The target is flagellar assembly factor FliW from Paenibacillus.

Target sequence: MNRSEIISFSKGLPGFEELKQYVLEEHNEVFSYLKSTEREEVSFVVVDPFPFFPEYEFQASEEALEEIEFVDGENLEIKCIVTLHSNVQKTTANLLAPLIINANKKQGKQIVLHDNGYTAKHLLWPNVIHTEGGDR

Starting nanobody, numbered sequentially along the chain: EVQLVESGGGLVQPGGSLRLSCVGSGRIDDIPIMGWYRQAPGQEPEFLARIIGNDHTSYADSVKGRFTISRDLAKSTVYLQMDYLKPEDTAVYYCNAFILLTMRYAWGQGTQVTVSS

A model of the two together, with the target as the first chain:
């Protein structure tokens, strides 16, 4: 399903704190663009991390959940910013600082995780076979 | 510029099996999303199966338990194993690949599957 929603980030994103309003344009069930409505050249590729990192888990603080007005029974979406690389095998996801999005209230926040062993540069799928020296 | 080619289609009796293959003009083992769709005449394309990353699979309800998507990393090939085929599975079957750098899908030309007694 391809949907397009306006999401408010009341604290902005790191490095772009002044930009508060984004369109989340879904391209498929895992990849989306997150595009600023306030400065058109600012956009991010974001991913649903769980199909790529099935053991990824964390708890958002009560303060973070309150900032996005989350209540039990609502849909909480998780997205991670992707750093694209011209060698697609080197593309990474930022698992250290996910975006939490209240899909019902259209509010989001980027949080920073602690003590979980995650980094800002996890390879998107770590079991990629390199092709130099294949059977042929 | 990825070009995809499906093969393995054909005529099969109800209850039979076919294995479809999808290969690319270059490596496809690092494509983040590979999928299979089918289209019968006059209908919208129907999602069947996808593989995300190396091993995250999902299926349409209409084919769960009968169809299996897989990748052969050494051969850089994606498969759709189709078992217990029914006449309603008759369609052109397409593979596709999500190209992350362009955020667009590349599609193959399709292979015909006909299930008829």
């Amino acid at each position: 399903m391809n949907r397009s929603e306006i999401i408010s980030f009341s604290k902005g994103l790191p490095g772009f704190e002044e930009l508060k309003q984004y369109v989340l344009e879904e391209h498929n069930e895992v990849f989306s663009y997150l595009k600023s409505t306030e400065r058109e050249e600012v956009s991010f590729v974001v991913v649903d991390p769980f199909p790529f990192f099935p053991e990824y888990e964390f708890q958002a603080s009560e303060e973070a959940l309150e900032e996005i007005e989350f209540v039990d029974g609502e849909n909480l979406e998780i997205k991670c910013i992707v750093t694209l690389h011209s060698n697609v095998q080197k593309t990474t996801a930022n698992l250290l600082a996910p975006l939490i999005i209240n899909a019902n209230k259209k509010q989001g926040k980027q949080i920073v995780l602690h003590d979980n062993g995650y980094t800002a540069k996890h390879l998107l799928w770590p079991n990629v076979i390199h092709t130099e020296g294949g059977d042929r | 510029e990825v070009q995809l080619v499906e093969s393995g289609g054909g005529l099969v009796q109800p209850g039979g099996s076919l294995r479809l293959s999808c290969v690319g003009s270059g490596r496809i083992d690092d494509i983040p999303i590979m999928g299979w769709y089918r289209q019968a005449p006059g209908q919208e394309p129907e999602f069947l199966a996808r593989i995300i990353g190396n091993d995250h699979t999902s299926y349409a309800d209409s084919v769960k338990g009968r169809f299996t998507i897989s990748r052969d990393l050494a051969k850089s090939t994606v498969y759709l194993q189709m078992d217990y085929l029914k006449p309603e599975d008759t369609a052109v079957y397409y593979c596709n690949a999500f190209i992350l750098l362009t955020m667009r899908y590349a599609w193959g030309q399709g292979t015909q599957v006909t299930v008829s007694s």

Every binding outcome here is computed from the interface of a predicted structure, and neither structures nor outcomes are measured.

The first trial is D29E/L101R. In the binder, Asp29 of CDR1 grazes target Trp125 and Thr131, while Leu101 of CDR3 rests on target Val88. The pair is computed to be neutral, so the starting design remains the parent, the design on which new mutations are made. Glu29 stays peripheral, and Arg101 keeps the Val88 contact while hydrogen bonding to the backbone of target Ser86. An exposed hydrogen bond may gain little because it replaces bonds to water.

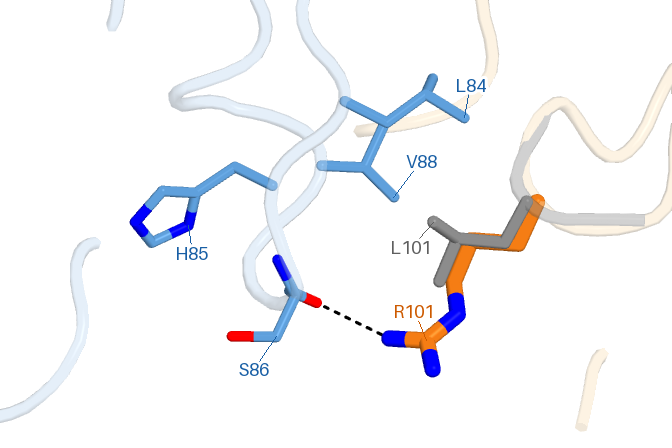
L101R beside target Leu84, His85, Ser86 and Val88, with the old side chain gray, the new one orange and target residues blue. Dashes in these pictures mark polar contacts in a single prediction; the text follows the consensus of the predictions, so the two can differ.

Next comes R50N/I52L, in CDR2. Binder Arg50 forms a salt bridge with target Glu29, and Ile52 touches target Glu29, Pro51 and Phe52. This change is computed to be strongly favorable and becomes the parent. Asn50 has no stable partner, Leu52 retains Pro51 and Phe52, and binder Asn54 now hydrogen bonds to the backbone of both. Binder Asp29 also bonds to target Gln89. The loop may settle well enough to outweigh the lost salt bridge, though neither mutation can be credited alone.

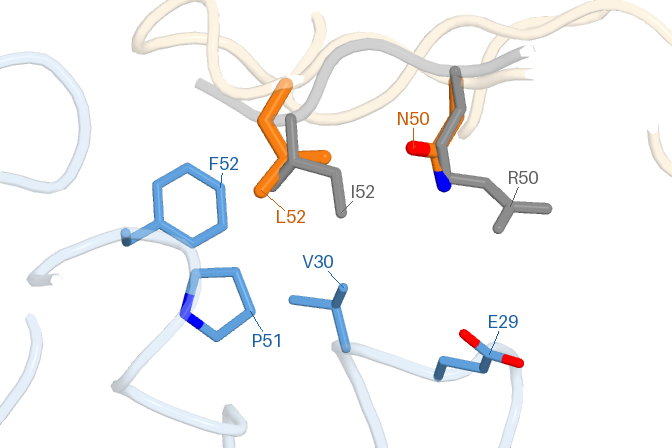
R50N/I52L with target Glu29, Val30, Pro51 and Phe52.

P32V/G53L alters binder Pro32, which lies against target Phe31 and Trp125, and Gly53, which only brushes target Phe52 and Trp125. The computed effect is neutral, and the parent stays. Val32 meets target Val88 and Trp125, and Leu53 also reaches Trp125, but binder Asp29 loses its hydrogen bonds to Gln89 and Trp125. Gains and losses plausibly cancel.

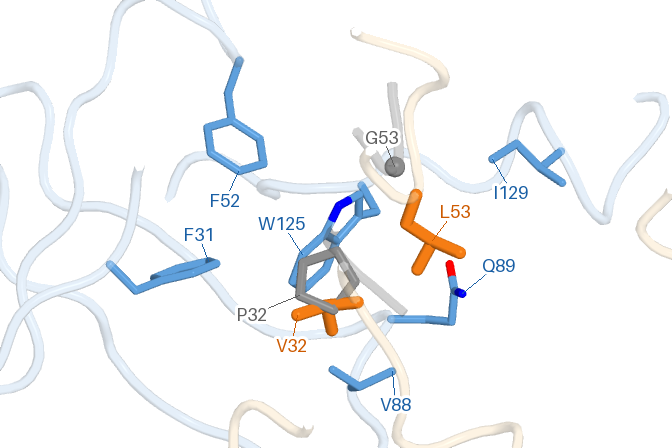
P32V/G53L among target Phe31, Phe52, Val88 and Trp125.

In P32L/N54P, the binder gives up that same proline along with Asn54, which bonds to the backbone of target Pro51 and Phe52. The result is computed to be strongly unfavorable. No reliable binding arrangement emerges, so there are no new contacts to interpret. Proline lacks asparagine's hydrogen bond donors, and moving prolines in or out could reshape either loop.

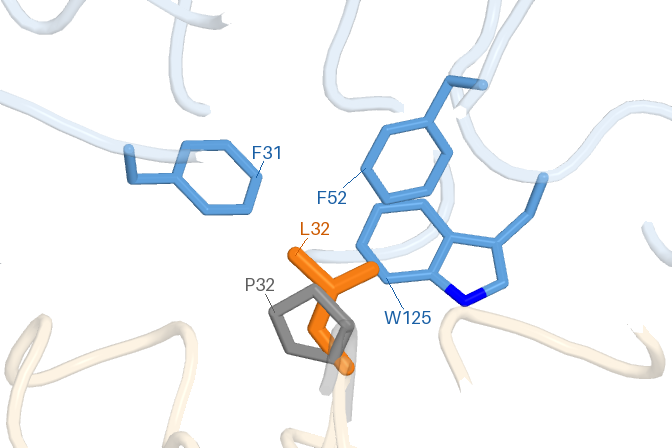
P32L laid onto the parent's pose, near target Phe31, Phe52 and Trp125.

L100I/Y105F turns to CDR3, where Leu100 nestles among target Phe31, Leu84, Val88 and Thr91, and Tyr105 hydrogen bonds to target Asn28. Computed to be unfavorable, the pair is dropped. Ile100 no longer reaches Thr91, and Phe105 touches Asn28 without bonding to it. The shifted methyl branch, the missing hydroxyl or both could be responsible.

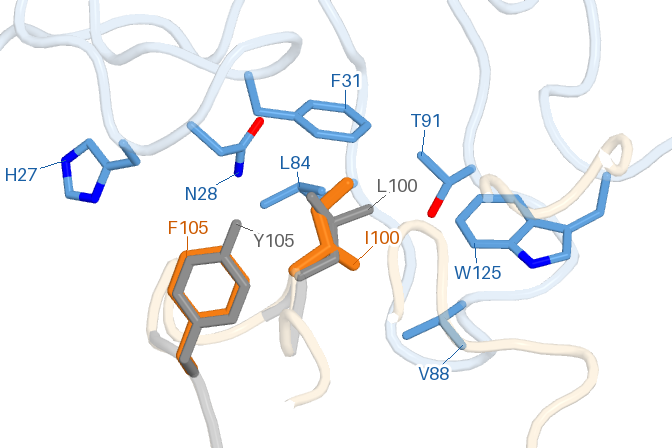
L100I/Y105F with target Asn28, Phe31, Leu84, Val88 and Thr91.

The next trial, P32L/L52H, replaces binder Pro32, against target Phe31 and Trp125, and Leu52, against target Pro51 and Phe52. It is computed to be strongly unfavorable, and the binder cannot be placed with confidence. Polar histidine may suit this nonpolar patch poorly. Leu32 is also suspect, having appeared in another large loss, but it has not been tested alone.

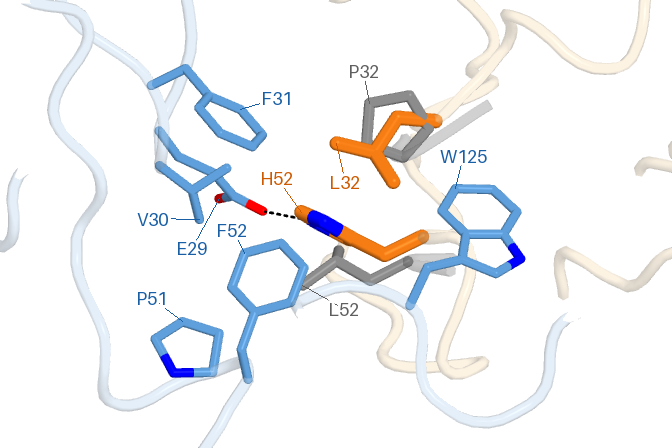
P32L/L52H near target Phe31, Pro51, Phe52 and Trp125.

L52I/G53F changes neighbors in CDR2: Leu52, on target Pro51 and Phe52, and Gly53, just within reach of target Phe52 and Trp125. Together they are computed to be unfavorable. Ile52 keeps leucine's partners, and Phe53 contacts target Trp125 and Val128. However, binder Asp29 loses its bond to target Gln89, and Asn54 no longer leans on Phe52. The new shapes may fit only at their neighbors' expense.

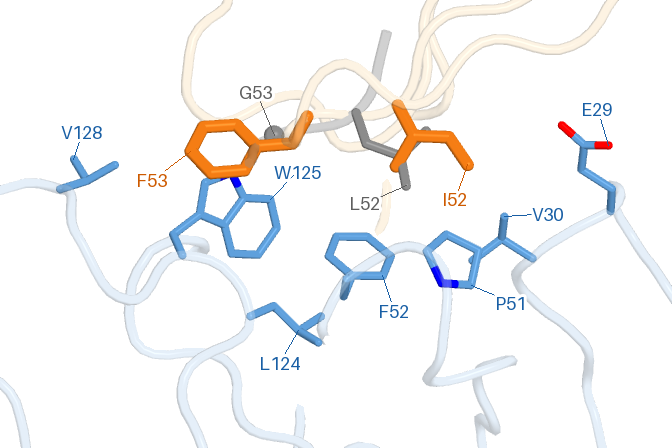
L52I/G53F with target Pro51, Phe52, Trp125 and Val128.

G53L/Y105D pairs a mutation at that lightly engaged glycine with one at binder Tyr105, the hydrogen bond partner of target Asn28. The combination is computed to be favorable and is carried forward. Leu53 fits against target Phe52, Leu124, Trp125 and Pro126, while Asp105 hydrogen bonds to target His27. Framework Phe47 of the binder also meets target Glu29. Covering the hydrophobic patch probably helps, although G53L brought no net gain alongside P32V, so context appears to matter.

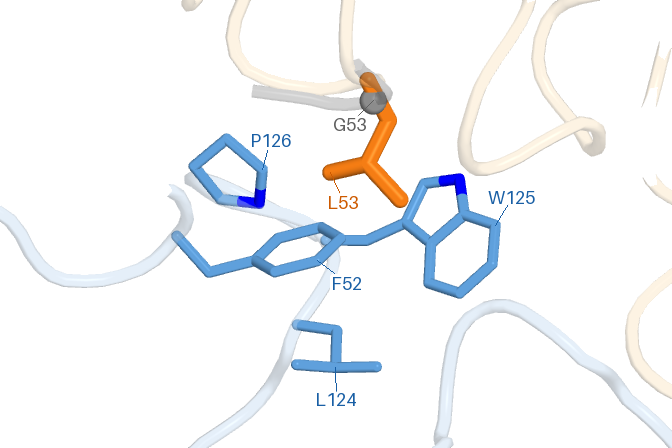
G53L beside target Phe52, Leu124, Trp125 and Pro126.

With L52I/L53G, both binder positions return to their starting residues, removing the leucines that cover target Pro51, Phe52 and Leu124 through Pro126. The reversal is computed to be strongly unfavorable. Ile52 touches target Glu29, Val30 and Phe52 but leaves Pro51, and Gly53 makes only glancing contact. Binder Asp29 and Asp30 also lose hydrogen bonds. Uncovering the patch is a likely cost, and isoleucine may add to it.

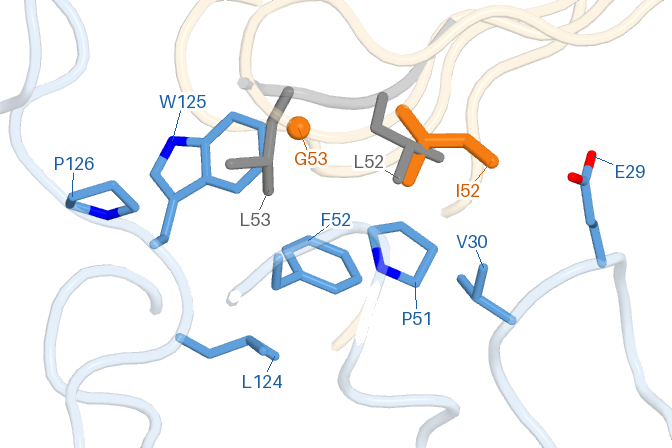
L52I/L53G with target Glu29, Val30, Pro51, Phe52 and Trp125.

L53V/F98R shortens binder Leu53, on the patch around target Trp125, and replaces Phe98 of CDR3, which sits against target His27 and Phe31. This variant is computed to be strongly unfavorable and yields no dependable pose. One plausible cause is placing a charge where an aromatic ring lay against other rings, though the valine's share is not isolated.

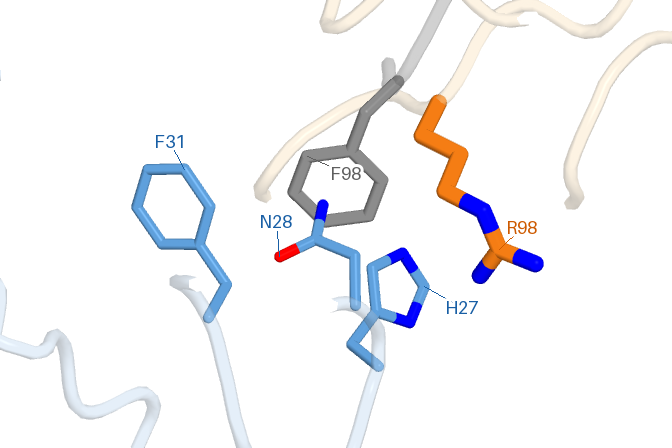
F98R near target His27, Asn28 and Phe31.

F98T/L100V makes two CDR3 side chains smaller: Phe98, on target His27 and Phe31, and Leu100, on target Phe31, Leu84, Val88 and Trp125. The computed outcome is strongly unfavorable. The binder shifts, with Thr98 hydrogen bonding to target Asn28 and Val100 keeping only Phe31, while CDR1 loses its bonds to target Gln89 and Trp125. Nonpolar bulk around Phe31 seems to help hold the whole binder in position.

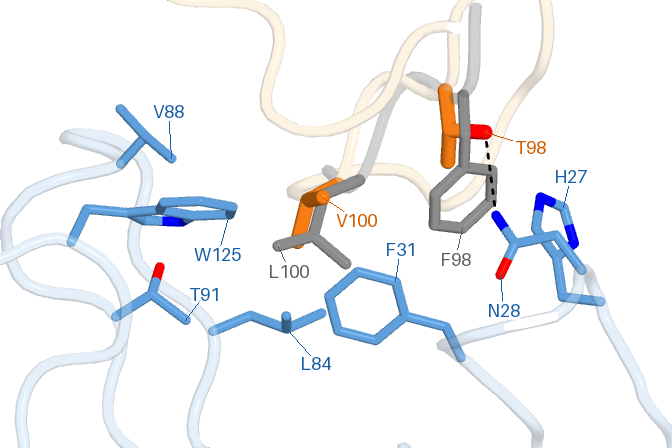
F98T/L100V among target His27, Asn28, Phe31, Leu84, Val88 and Trp125.

In CDR1, D29S/I33V changes Asp29, whose backbone bonds to target Trp125, and Ile33, which contacts target Asn28 and Phe31. The pair is computed to make essentially no difference and is not kept. Ser29 preserves the bond, as is reasonable for one made by the main chain. Val33 retains Phe31, suggesting that its lost contact with Asn28 matters little.

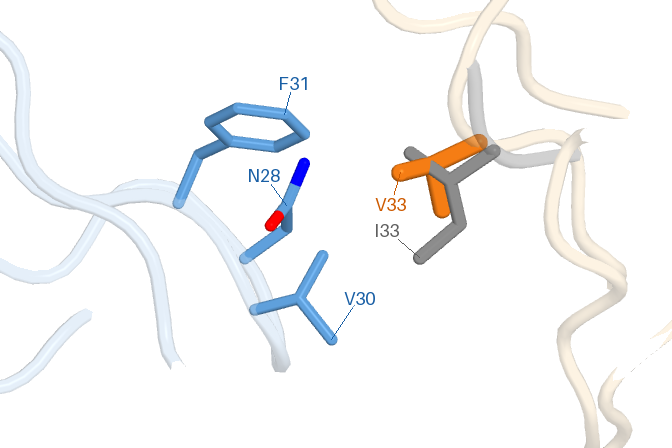
I33V beside target Asn28, Val30 and Phe31.

F98R/L101Q puts polar side chains in place of binder Phe98, against target His27 and Phe31, and Leu101, against target Val88. These mutations are computed to be strongly unfavorable, leaving the binder's placement uncertain. Since position 101 accepted arginine in an earlier parent, suspicion falls mainly on the loss of Phe98.

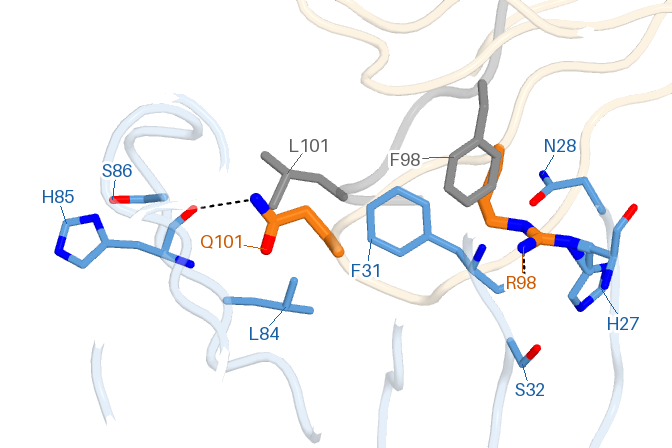
F98R/L101Q with target His27, Phe31, Leu84, His85 and Ser86.

L52Y/F98P exchanges binder Leu52, on target Pro51 and Phe52, together with Phe98, on target His27 and Phe31. Here too the change is computed to be strongly unfavorable, with no trustworthy complex to inspect. Tyrosine may be too large for its site, while proline removes the aromatic surface and could distort CDR3.

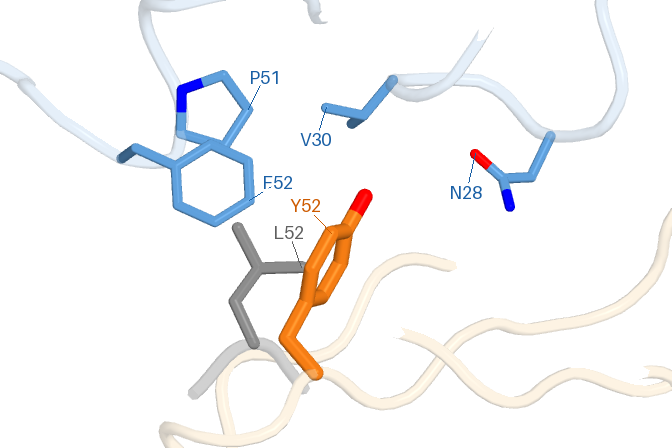
L52Y near target Asn28, Val30, Pro51 and Phe52.

L52V/D105G trims the same leucine and removes the side chain of binder Asp105, which hydrogen bonds to target His27. It is computed to be neutral, so the parent is retained. Val52 still touches target Pro51 and Phe52, while Gly105 has no lasting contact. Either the His27 bond is dispensable or new interactions compensate, such as a hydrogen bond from binder Tyr37 to target Glu29.

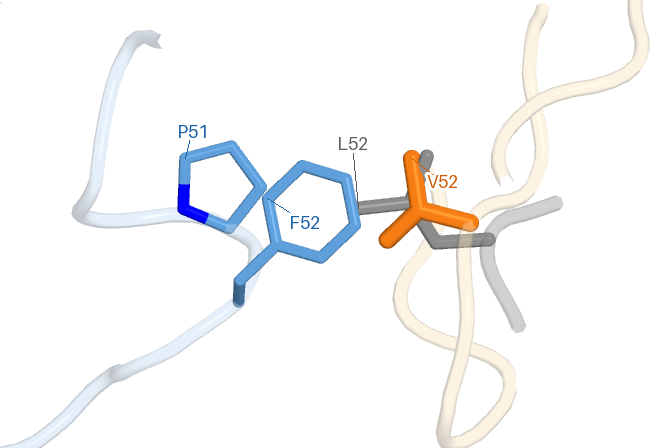
L52V with target Pro51 and Phe52.

D30Y/L53V changes binder Asp30, which touches target Val88 and bonds to Gln89, and Leu53, which spans target Phe52, Leu124, Trp125 and Pro126. The pair is computed to be favorable and is kept. Tyr30 lies against Val88, Val53 retains only Trp125, and the backbone of binder Asp29 now bonds to Gln89. Tyrosine may suit nonpolar Val88 better than a carboxylate does, but the contacts do not clearly explain the gain.

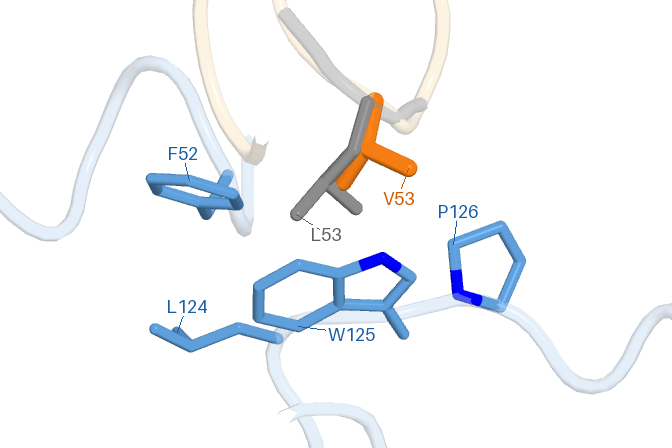
L53V beside target Phe52, Leu124, Trp125 and Pro126.

This last variant is the best design overall. It carries D30Y/R50N/I52L/G53V/Y105D, a set computed to be strongly favorable relative to the start, and its interface is predicted with confidence.

Final sequence: EVQLVESGGGLVQPGGSLRLSCVGSGRIDYIPIMGWYRQAPGQEPEFLANILVNDHTSYADSVKGRFTISRDLAKSTVYLQMDYLKPEDTAVYYCNAFILLTMRDAWGQGTQVTVSS

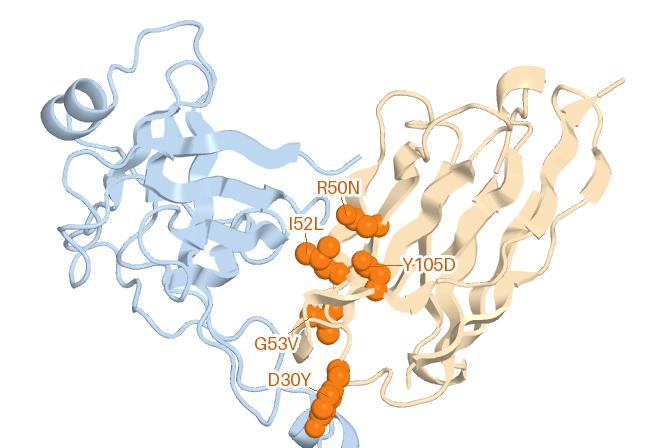
The whole final complex, with the target pale blue, the binder pale orange and side chains that differ from the start as orange spheres.

Against FliW, the predictions favor a largely nonpolar interface built around target Phe31. Binder Phe98 supplies an aromatic ring against His27 and Phe31, and Leu100 reaches from Phe31 to Leu84, Val88, Thr91 and Trp125. Binder Pro32 and Ile33 add compact nonpolar contacts with Phe31, while Met103, never varied, covers target Tyr33 and Val45.

In CDR2, they favor modest aliphatic side chains: leucine or valine at 52 against target Pro51 and Phe52, and either at 53 against Trp125, with Asn54 bonding to the target backbone. The favored design has Asn50 and Tyr30, and does without the original salt bridge to target Glu29. Binder positions 29, 101 and 105 appear more tolerant.

The predictions argue against replacing Phe98, shortening or rebranching Leu100, and placing leucine at 32, proline at 54, or isoleucine, histidine or tyrosine at 52. Each of these cautions comes from paired mutations, and keeping Phe98 has the broadest support.